# Fitting a nanobody to a phage glutaredoxin

Burying a charged or polar side chain costs it contact with water, so a binder must offer hydrogen bonds in return while also covering nearby hydrophobic groups. That is the problem on this GrxC glutaredoxin-related protein from an uncultured Caudovirales phage, where helical glutamates and a glutamine lie beside aromatic residues.

Target: MKAVVWSKNQCPFCDQAKNLLKLKGIEYEERNVSTNWTKEQLMEAVPTARTVPQIFIDDKLIGGFQELKKYFEKV

Starting nanobody: EVQLQASGGGLVQAGGSLRLSCAASRSISNVRYSGWYRQAPGKQRELVASINSKGIIKYPDSVKGRFAISRDNAENTVYLQMNSLKPEDTAVYYCNTLVGRVPAFWGQGTQVTVSS

This is the structural model for those sequences.
């Protein structure tokens, strides 16, 4: 199971999403639009994004942090 | 799997020009984004040019007017024309391609060194 996290600097929900993935033992790649990535790349990958974070697990869009929490609570 | 090969780097005097190439190992459908990045020693990797699937191009102010990105879909190659080079442009240059929503590929770096 592998995740991709679109993030930015100064983003508490991004930090919480990364921490939750670490807690669950899920390897992730961070794509930070404040540093080595761009907002334009994010919009190409997730045309509906209005905020960060945006999280994919196994190439499927989960959504933001709230959706990630529900993903792990779905039972 | 797609492999990207960045080439065209080298040593050039200030004021000179170089043309970098980023060739894909095979034809890629659904390319949503291609970009050139650079990383100097002790610095974060930074964007220097991008072009999306709609042909929208973006440059940071540090290279605007000096660098030009272009794409040749028939050759599966993205170019970076670098003019009026300055010593501060010295870095390893990397290319990146986003395909669809998730897969992203990085080329190996090509060294650009601009002497004063």
């Amino acid at each position: 199971m592998k995740a991709v996290v679109w993030s930015k600097n100064q983003c508490p929900f991004c930090d919480q999403a990364k921490n939750l993935l670490k807690l669950k033992g899920i390897e992730y790649e961070e794509r930070n639009v404040s540093t080595n990535w761009t907002k334009e790349q994010l919009m190409e990958a997730v045309p509906t994004a209005r905020t960060v974070p945006q999280i994919f697990i196994d190439d499927k869009l989960i959504g933001g942090f709230q959706e990630l929490k529900k993903y792990f609570e779905k039972v | 799997e797609v492999q990207l090969q960045a080439s065209g780097g080298g040593l050039v005097q200030a004021g000179g020009s170089l043309r970098l190439s980023c060739a894909a190992s095979r034809s890629i459908s659904n390319v949503r984004y291609s970009g050139w990045y650079r990383q100097a020693p002790g610095k974060q990797r930074e964007l220097v040019a991008s072009i999306n699937s709609k042909g929208i191009i973006k440059y940071p102010d540090s290279v605007k007017g000096r660098f030009a990105i272009s794409r040749d879909n028939a050759e599966n190659t993205v170019y970076l024309q670098m003019n009026s080079l300055k010593p501060e442009d010295t870095a390893v240059y990397y290319c990146n391609t986003l395909v669809g929503r998730v897969p992203a590929f990085w080329g190996q770096g090509t060294q650009v060194t601009v002497s004063s």

All structures and binding effects here come from computer prediction, not experiment. Numbering is sequential along each chain, with no antibody scheme. Mutations are always in the nanobody, and each mutant is built from and compared with the running best, which changes only where stated.

## 1. N52H and V102I

Problem: Binder N52 hydrogen-bonds to target E44. Binder V102 packs against target F56 and D59, and its backbone bonds to target R31. Can both grow?

Solution: The pair is predicted to destabilize the complex, and no reliable pose emerges. Either larger side chain might crowd its partners.

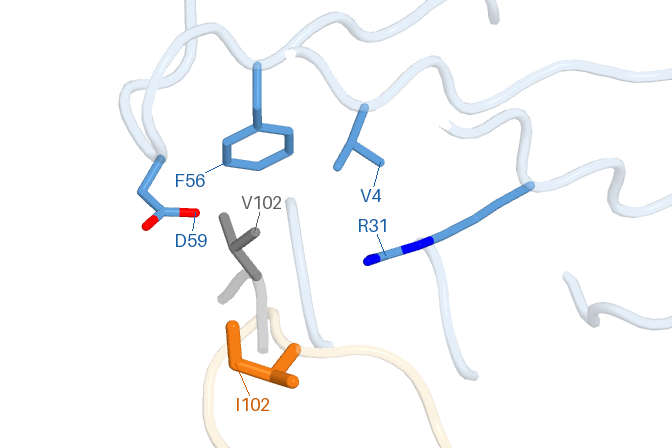
V102I near target V4, R31, F56 and D59, with the old side chain gray, the new one orange and target residues blue. Dashes in these pictures mark polar contacts in a single prediction; the description keeps to bonds found in a majority of the models.

## 2. P103G

Problem: Binder P103, in CDR3, has no lasting target contact. What does exchanging rigid proline for flexible glycine do?

Solution: Predicted stability is about unchanged, and the mutation is not kept. G103 also stays clear, but binder L98 shifts from target E44 and A45 to Q41, and binder R101 loses its bond to the A45 backbone.

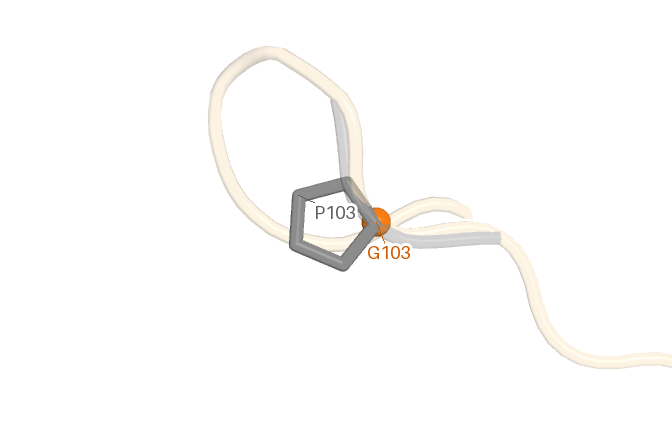
P103G, with no target residue close enough to draw.

## 3. R32E, Y33W, K58M and L98I

Problem: Binder R32 bonds to the backbone of target E44, Y33 rests on target Q41 and E44, K58 grazes target E40, and L98 meets target E44 and A45. How does replacing all four fare?

Solution: It brings a predicted loss, with no dependable pose. Glutamate at 32 could be repelled by target E44, though no mutation is isolated.

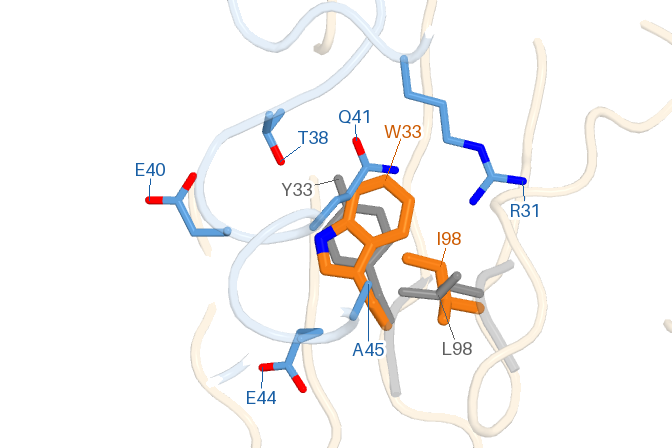
Y33W and L98I, laid onto the earlier pose, near target E40, Q41, E44 and A45.

## 4. R32V, N52G, K58G and L98V

Problem: Binder R32, N52 and L98 all touch target E44, while K58 brushes target E40. What if all four shrink?

Solution: This mutant is predicted to destabilize the complex, and its placement is uncertain. Removing the side chains that bond to target E44 is a plausible cause.

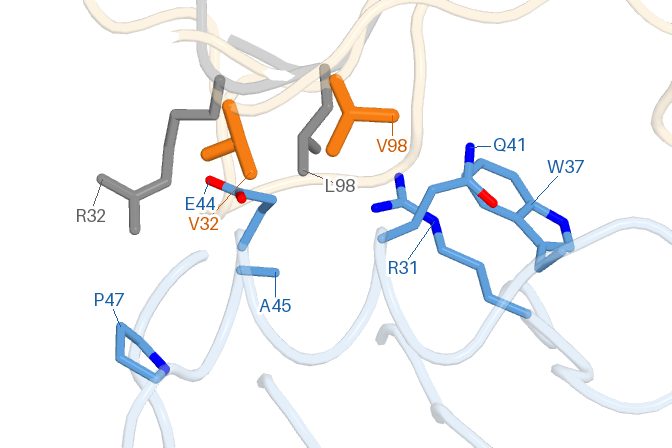
R32V and L98V, laid onto the earlier pose, near target Q41, E44 and A45.

## 5. L98M

Problem: Binder L98 lies against target E44 and A45. How does unbranched methionine compare?

Solution: A predicted gain makes this the running best. M98 keeps target A45, leaves E44 and reaches W6 and Q41. Its longer, flexible chain probably finds hydrophobic surface on the tryptophan that leucine misses.

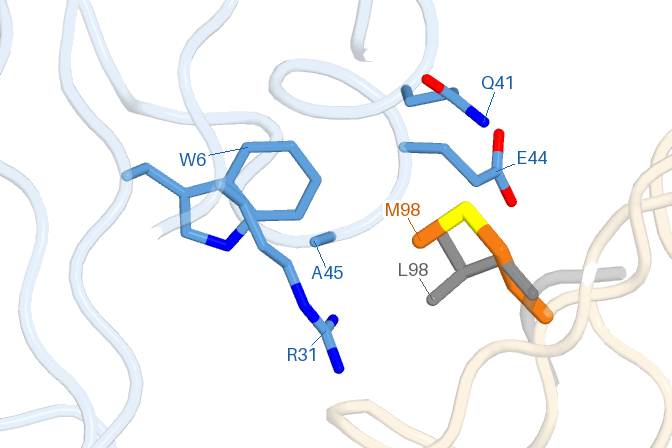
L98M near target W6, Q41, E44 and A45.

## 6. Y33R

Problem: Binder Y33 covers target Q41 and E44. Does a positive charge suit this acidic neighborhood?

Solution: The mutation is predicted to destabilize the complex greatly, leaving no credible pose. Opposite charge apparently cannot replace the packing of a ring.

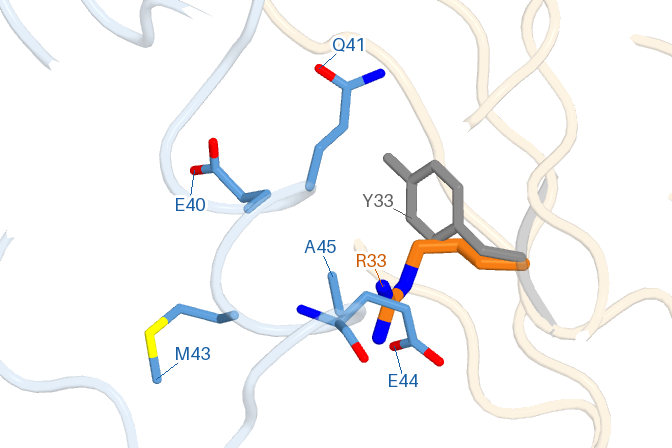
Y33R, laid onto the earlier pose, near target E40, Q41 and E44.

## 7. Y33F, M98S, V102P and A104S

Problem: Binder Y33 touches target Q41 and E44; M98, target W6, Q41 and A45; V102, target R31, F56 and D59; and A104, target W37. What follows from changing them together?

Solution: A large predicted loss follows, without a settled pose. Serine lacks methionine's reach and proline has no backbone NH to donate, but individual effects are unknown.

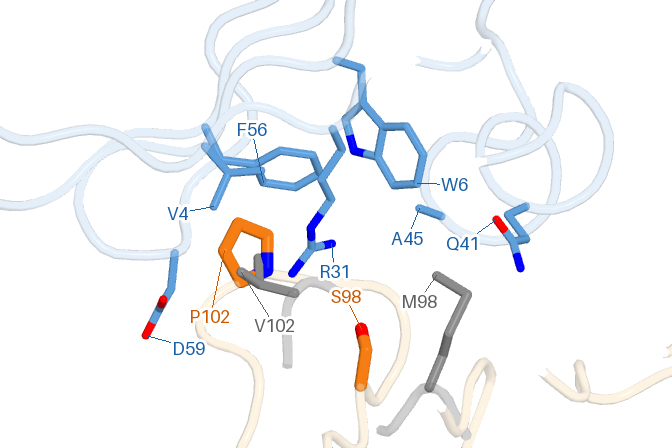
V102P and M98S near target W6, R31, Q41 and F56.

## 8. Y33A

Problem: Binder Y33 presses its ring against target Q41 and E44. Will a methyl group do?

Solution: Alanine is predicted to destabilize the complex, and no trustworthy pose remains. The ring probably supplies useful packing against the helix.

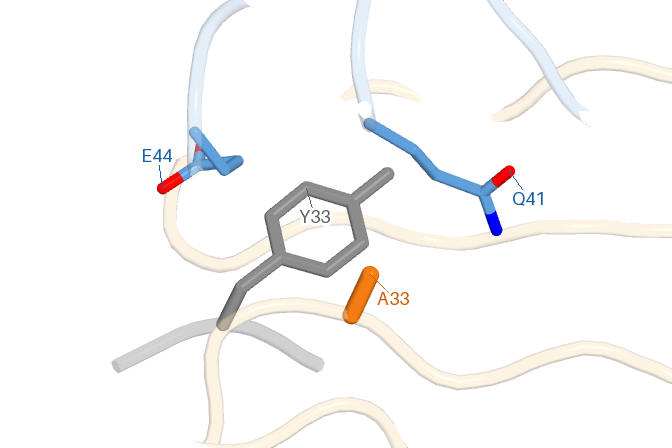
Y33A near target Q41 and E44.

## 9. A104G

Problem: Binder A104 sits against target W37. How much does one methyl group matter?

Solution: Removing it causes a large predicted loss and leaves the pose unresolved. Glycine may both uncover the tryptophan and loosen CDR3.

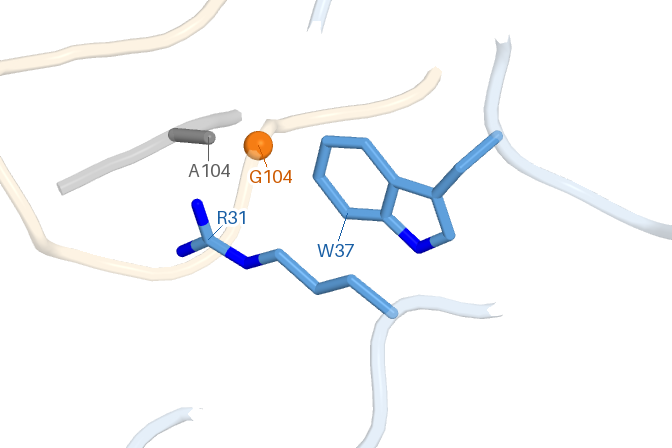
A104G near target R31 and W37.

## 10. Y33H and M98F

Problem: Binder Y33 contacts target Q41 and E44, and M98 contacts target W6, Q41 and A45. How do histidine and phenylalanine serve here?

Solution: Together they are predicted to destabilize the complex severely, with no reliable pose. A rigid ring may fit poorly in methionine's space, but the two effects cannot be separated.

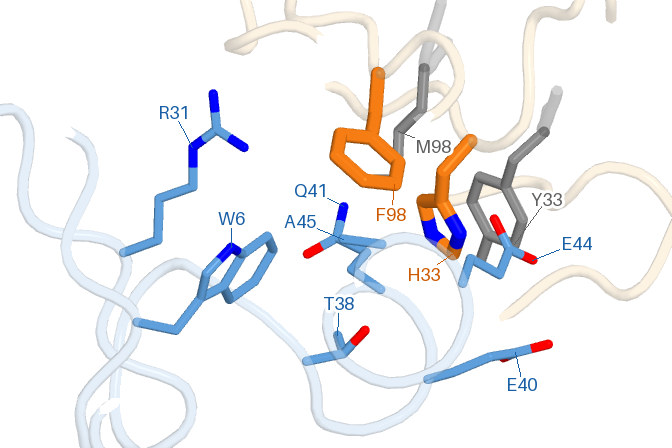
M98F and Y33H near target W6, E40, Q41 and E44.

## 11. R32H, Y33N, M98L and V102L

Problem: Binder R32 and Y33 engage target E44, M98 reaches target W6, and V102 meets target F56 and D59. What does this fourfold exchange do?

Solution: The predicted loss is large and the pose uncertain. Restoring leucine at 98 undoes an earlier gain, and the other mutations may add to the cost.

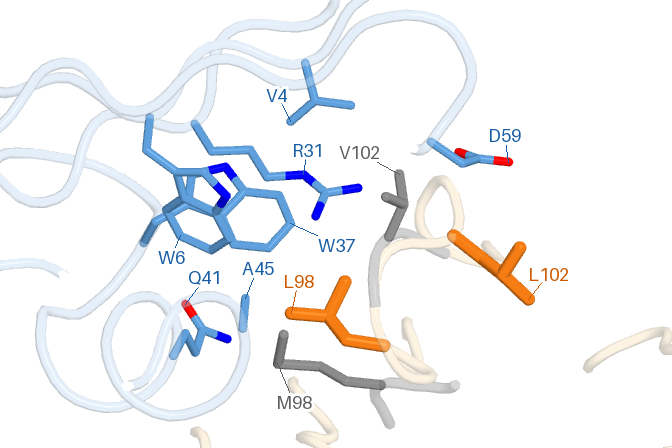
M98L and V102L near target V4, W6, Q41 and D59.

## 12. Y33R, N96Y, R101Y and A104Y

Problem: Binder Y33 and N96 engage target Q41, the latter by a hydrogen bond. Binder R101 touches target F56, and A104 touches target W37. How do an arginine and three tyrosines fit?

Solution: They are predicted to destabilize the complex greatly, and no convincing pose appears. Y33R was already costly alone, so this says little about the tyrosines.

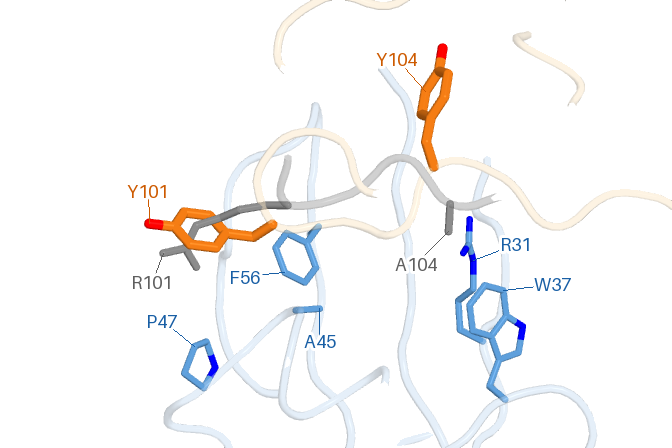
A104Y and R101Y near target R31, W37 and F56.

## 13. V31I, Y33H, S50G and R101A

Problem: Binder V31 and S50 make no stable contact, Y33 lies on target Q41 and E44, and R101 lies on target F56. What is their combined replacement worth?

Solution: The set is predicted to stabilize the complex and becomes the running best. Binder I31 and G50 stay clear, H33 packs against target E44, A101 grazes target F56 and D59, and V102 gains target V4. Smaller side chains may let the surfaces settle together, though no single mutation earns the credit.

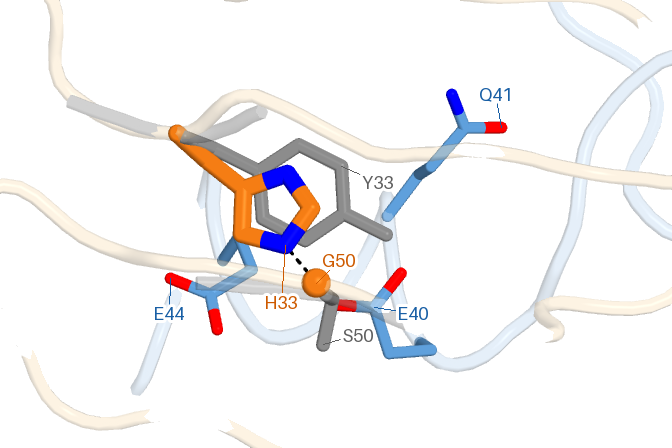
Y33H and S50G near target E40, Q41 and E44.

## 14. G50S and P103G

Problem: Binder G50 has no lasting contact, and P103 only skims target R31. What happens with serine back at 50 and glycine at 103?

Solution: The result is a predicted gain, and both join the running best. Binder S50 now hydrogen-bonds to target E40, while G103 has no persistent contact. The new bond is a likely contributor, but glycine, neutral earlier, could matter in this background.

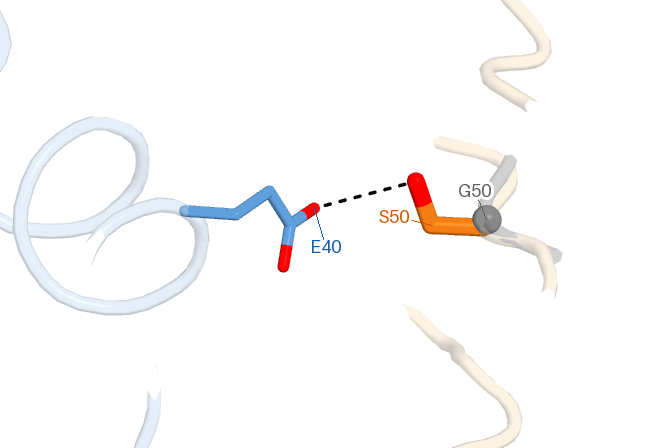
G50S near target E40.

## 15. R32L and S50E

Problem: Binder R32 bonds to the backbone of target E44, and S50 bonds to target E40. Are leucine and glutamate interchangeable with them?

Solution: A large predicted loss results, with no dependable pose. Leucine's side chain cannot hydrogen-bond, and glutamate at 50 would probably repel target E40.

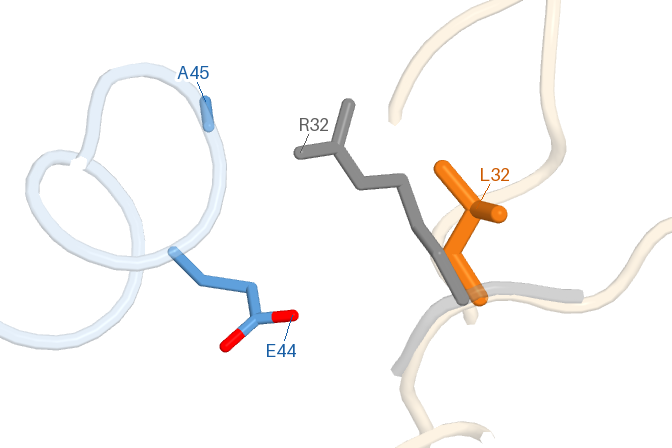
R32L, laid onto the earlier pose, near target E44 and A45.

## 16. M98Q

Problem: Binder M98 nestles against target W6, Q41 and A45. What about a polar chain of similar length?

Solution: Glutamine is predicted to destabilize the complex greatly. It touches target Q41 and bonds to its backbone, but gives up W6 and A45, while binder H33 and Y37 lose their bonds to target E40. One new hydrogen bond apparently cannot repay those losses.

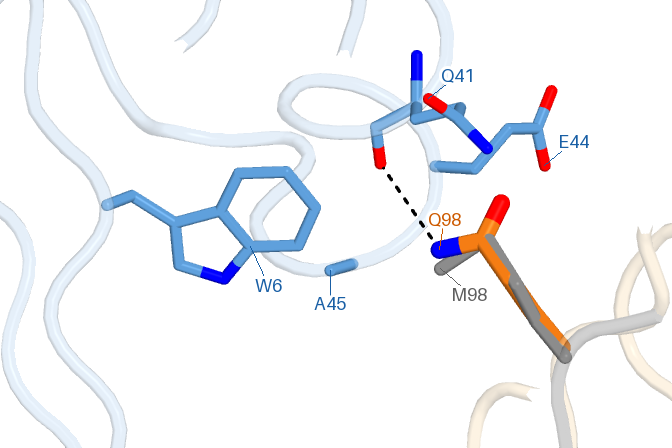
M98Q near target W6, Q41, E44 and A45.

## 17. R32L, M98F, V102E and G103E

Problem: Binder R32 bonds to target E44, M98 reaches target W6, V102 packs against target V4, F56 and D59, and G103 is free. How does this more acidic mutant fare?

Solution: It suffers a large predicted loss and has no clear pose. Among several possible causes, glutamate at 102 would face hydrophobic groups and the like charge of target D59.

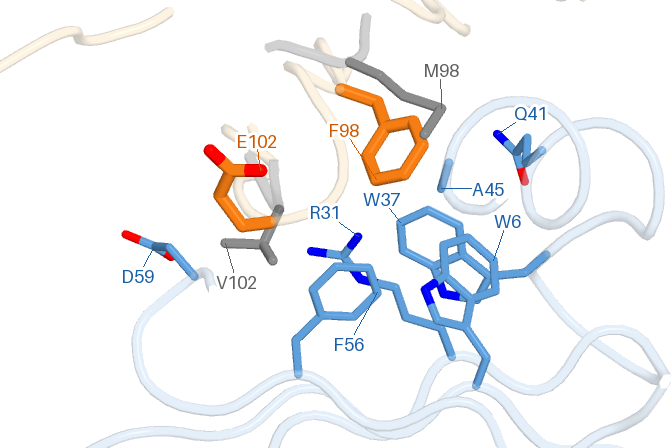
V102E and M98F near target W6, Q41, F56 and D59.

## 18. S29R and H33Y

Problem: Binder S29 has no regular contact, while H33 bonds to target E40 and packs against E40 and E44. What do arginine and the original tyrosine bring?

Solution: The pair is predicted to destabilize the complex sharply. Binder R29 stays clear, and Y33 returns to target Q41 and E44 without bonding to E40. Binder Y37 and S50 also lose their E40 bonds, and W106 loses target Q41. The larger ring probably disrupts this network, though S29R is not tested separately.

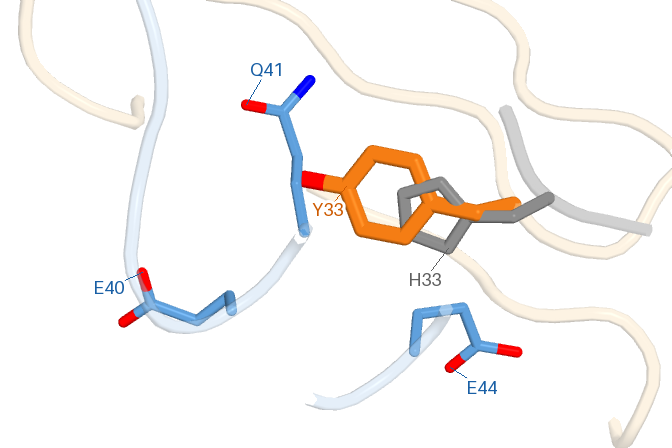
H33Y near target E40, Q41 and E44.

## What this target wants

The overall best is mutant 14, carrying V31I, Y33H, L98M, R101A and P103G. It shows a large predicted gain over the start, with moderate confidence in the modelled interface.

Final nanobody: EVQLQASGGGLVQAGGSLRLSCAASRSISNIRHSGWYRQAPGKQRELVASINSKGIIKYPDSVKGRFAISRDNAENTVYLQMNSLKPEDTAVYYCNTMVGAVGAFWGQGTQVTVSS

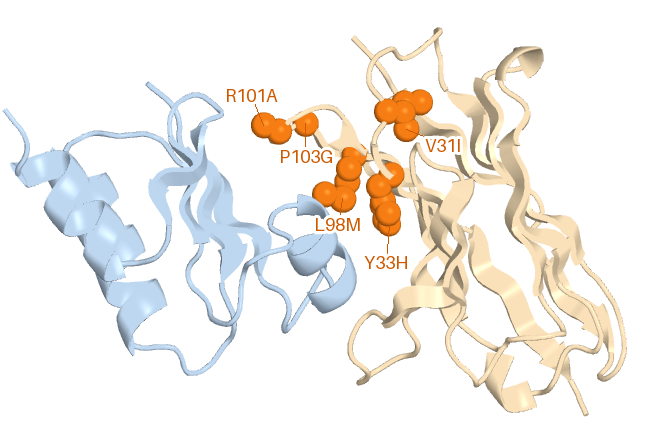
The final complex, with the target pale blue, the binder pale orange and side chains that differ from the start as orange spheres.

The predictions favor neutral hydrogen-bond donors around target E40, supplied by binder H33, Y37 and S50. Binder R32 bonds to the backbone of target E44 and N96 to target Q41, although neither is tested alone.

For packing, they favor flexible, hydrophobic methionine at binder 98 against target W6, Q41 and A45. Binder V102 covers target V4, F56 and D59 while its backbone bonds to target R31, and binder A104 and W106 cover target W37.

Single mutants argue against glutamine at binder 98, glycine at 104, and arginine or alanine at 33. Less certainly, since the evidence comes from combinations, the predictions disfavor phenylalanine at 98, a return to tyrosine at 33 once the E40 network has formed, and acidic side chains facing target E40, E44 or D59.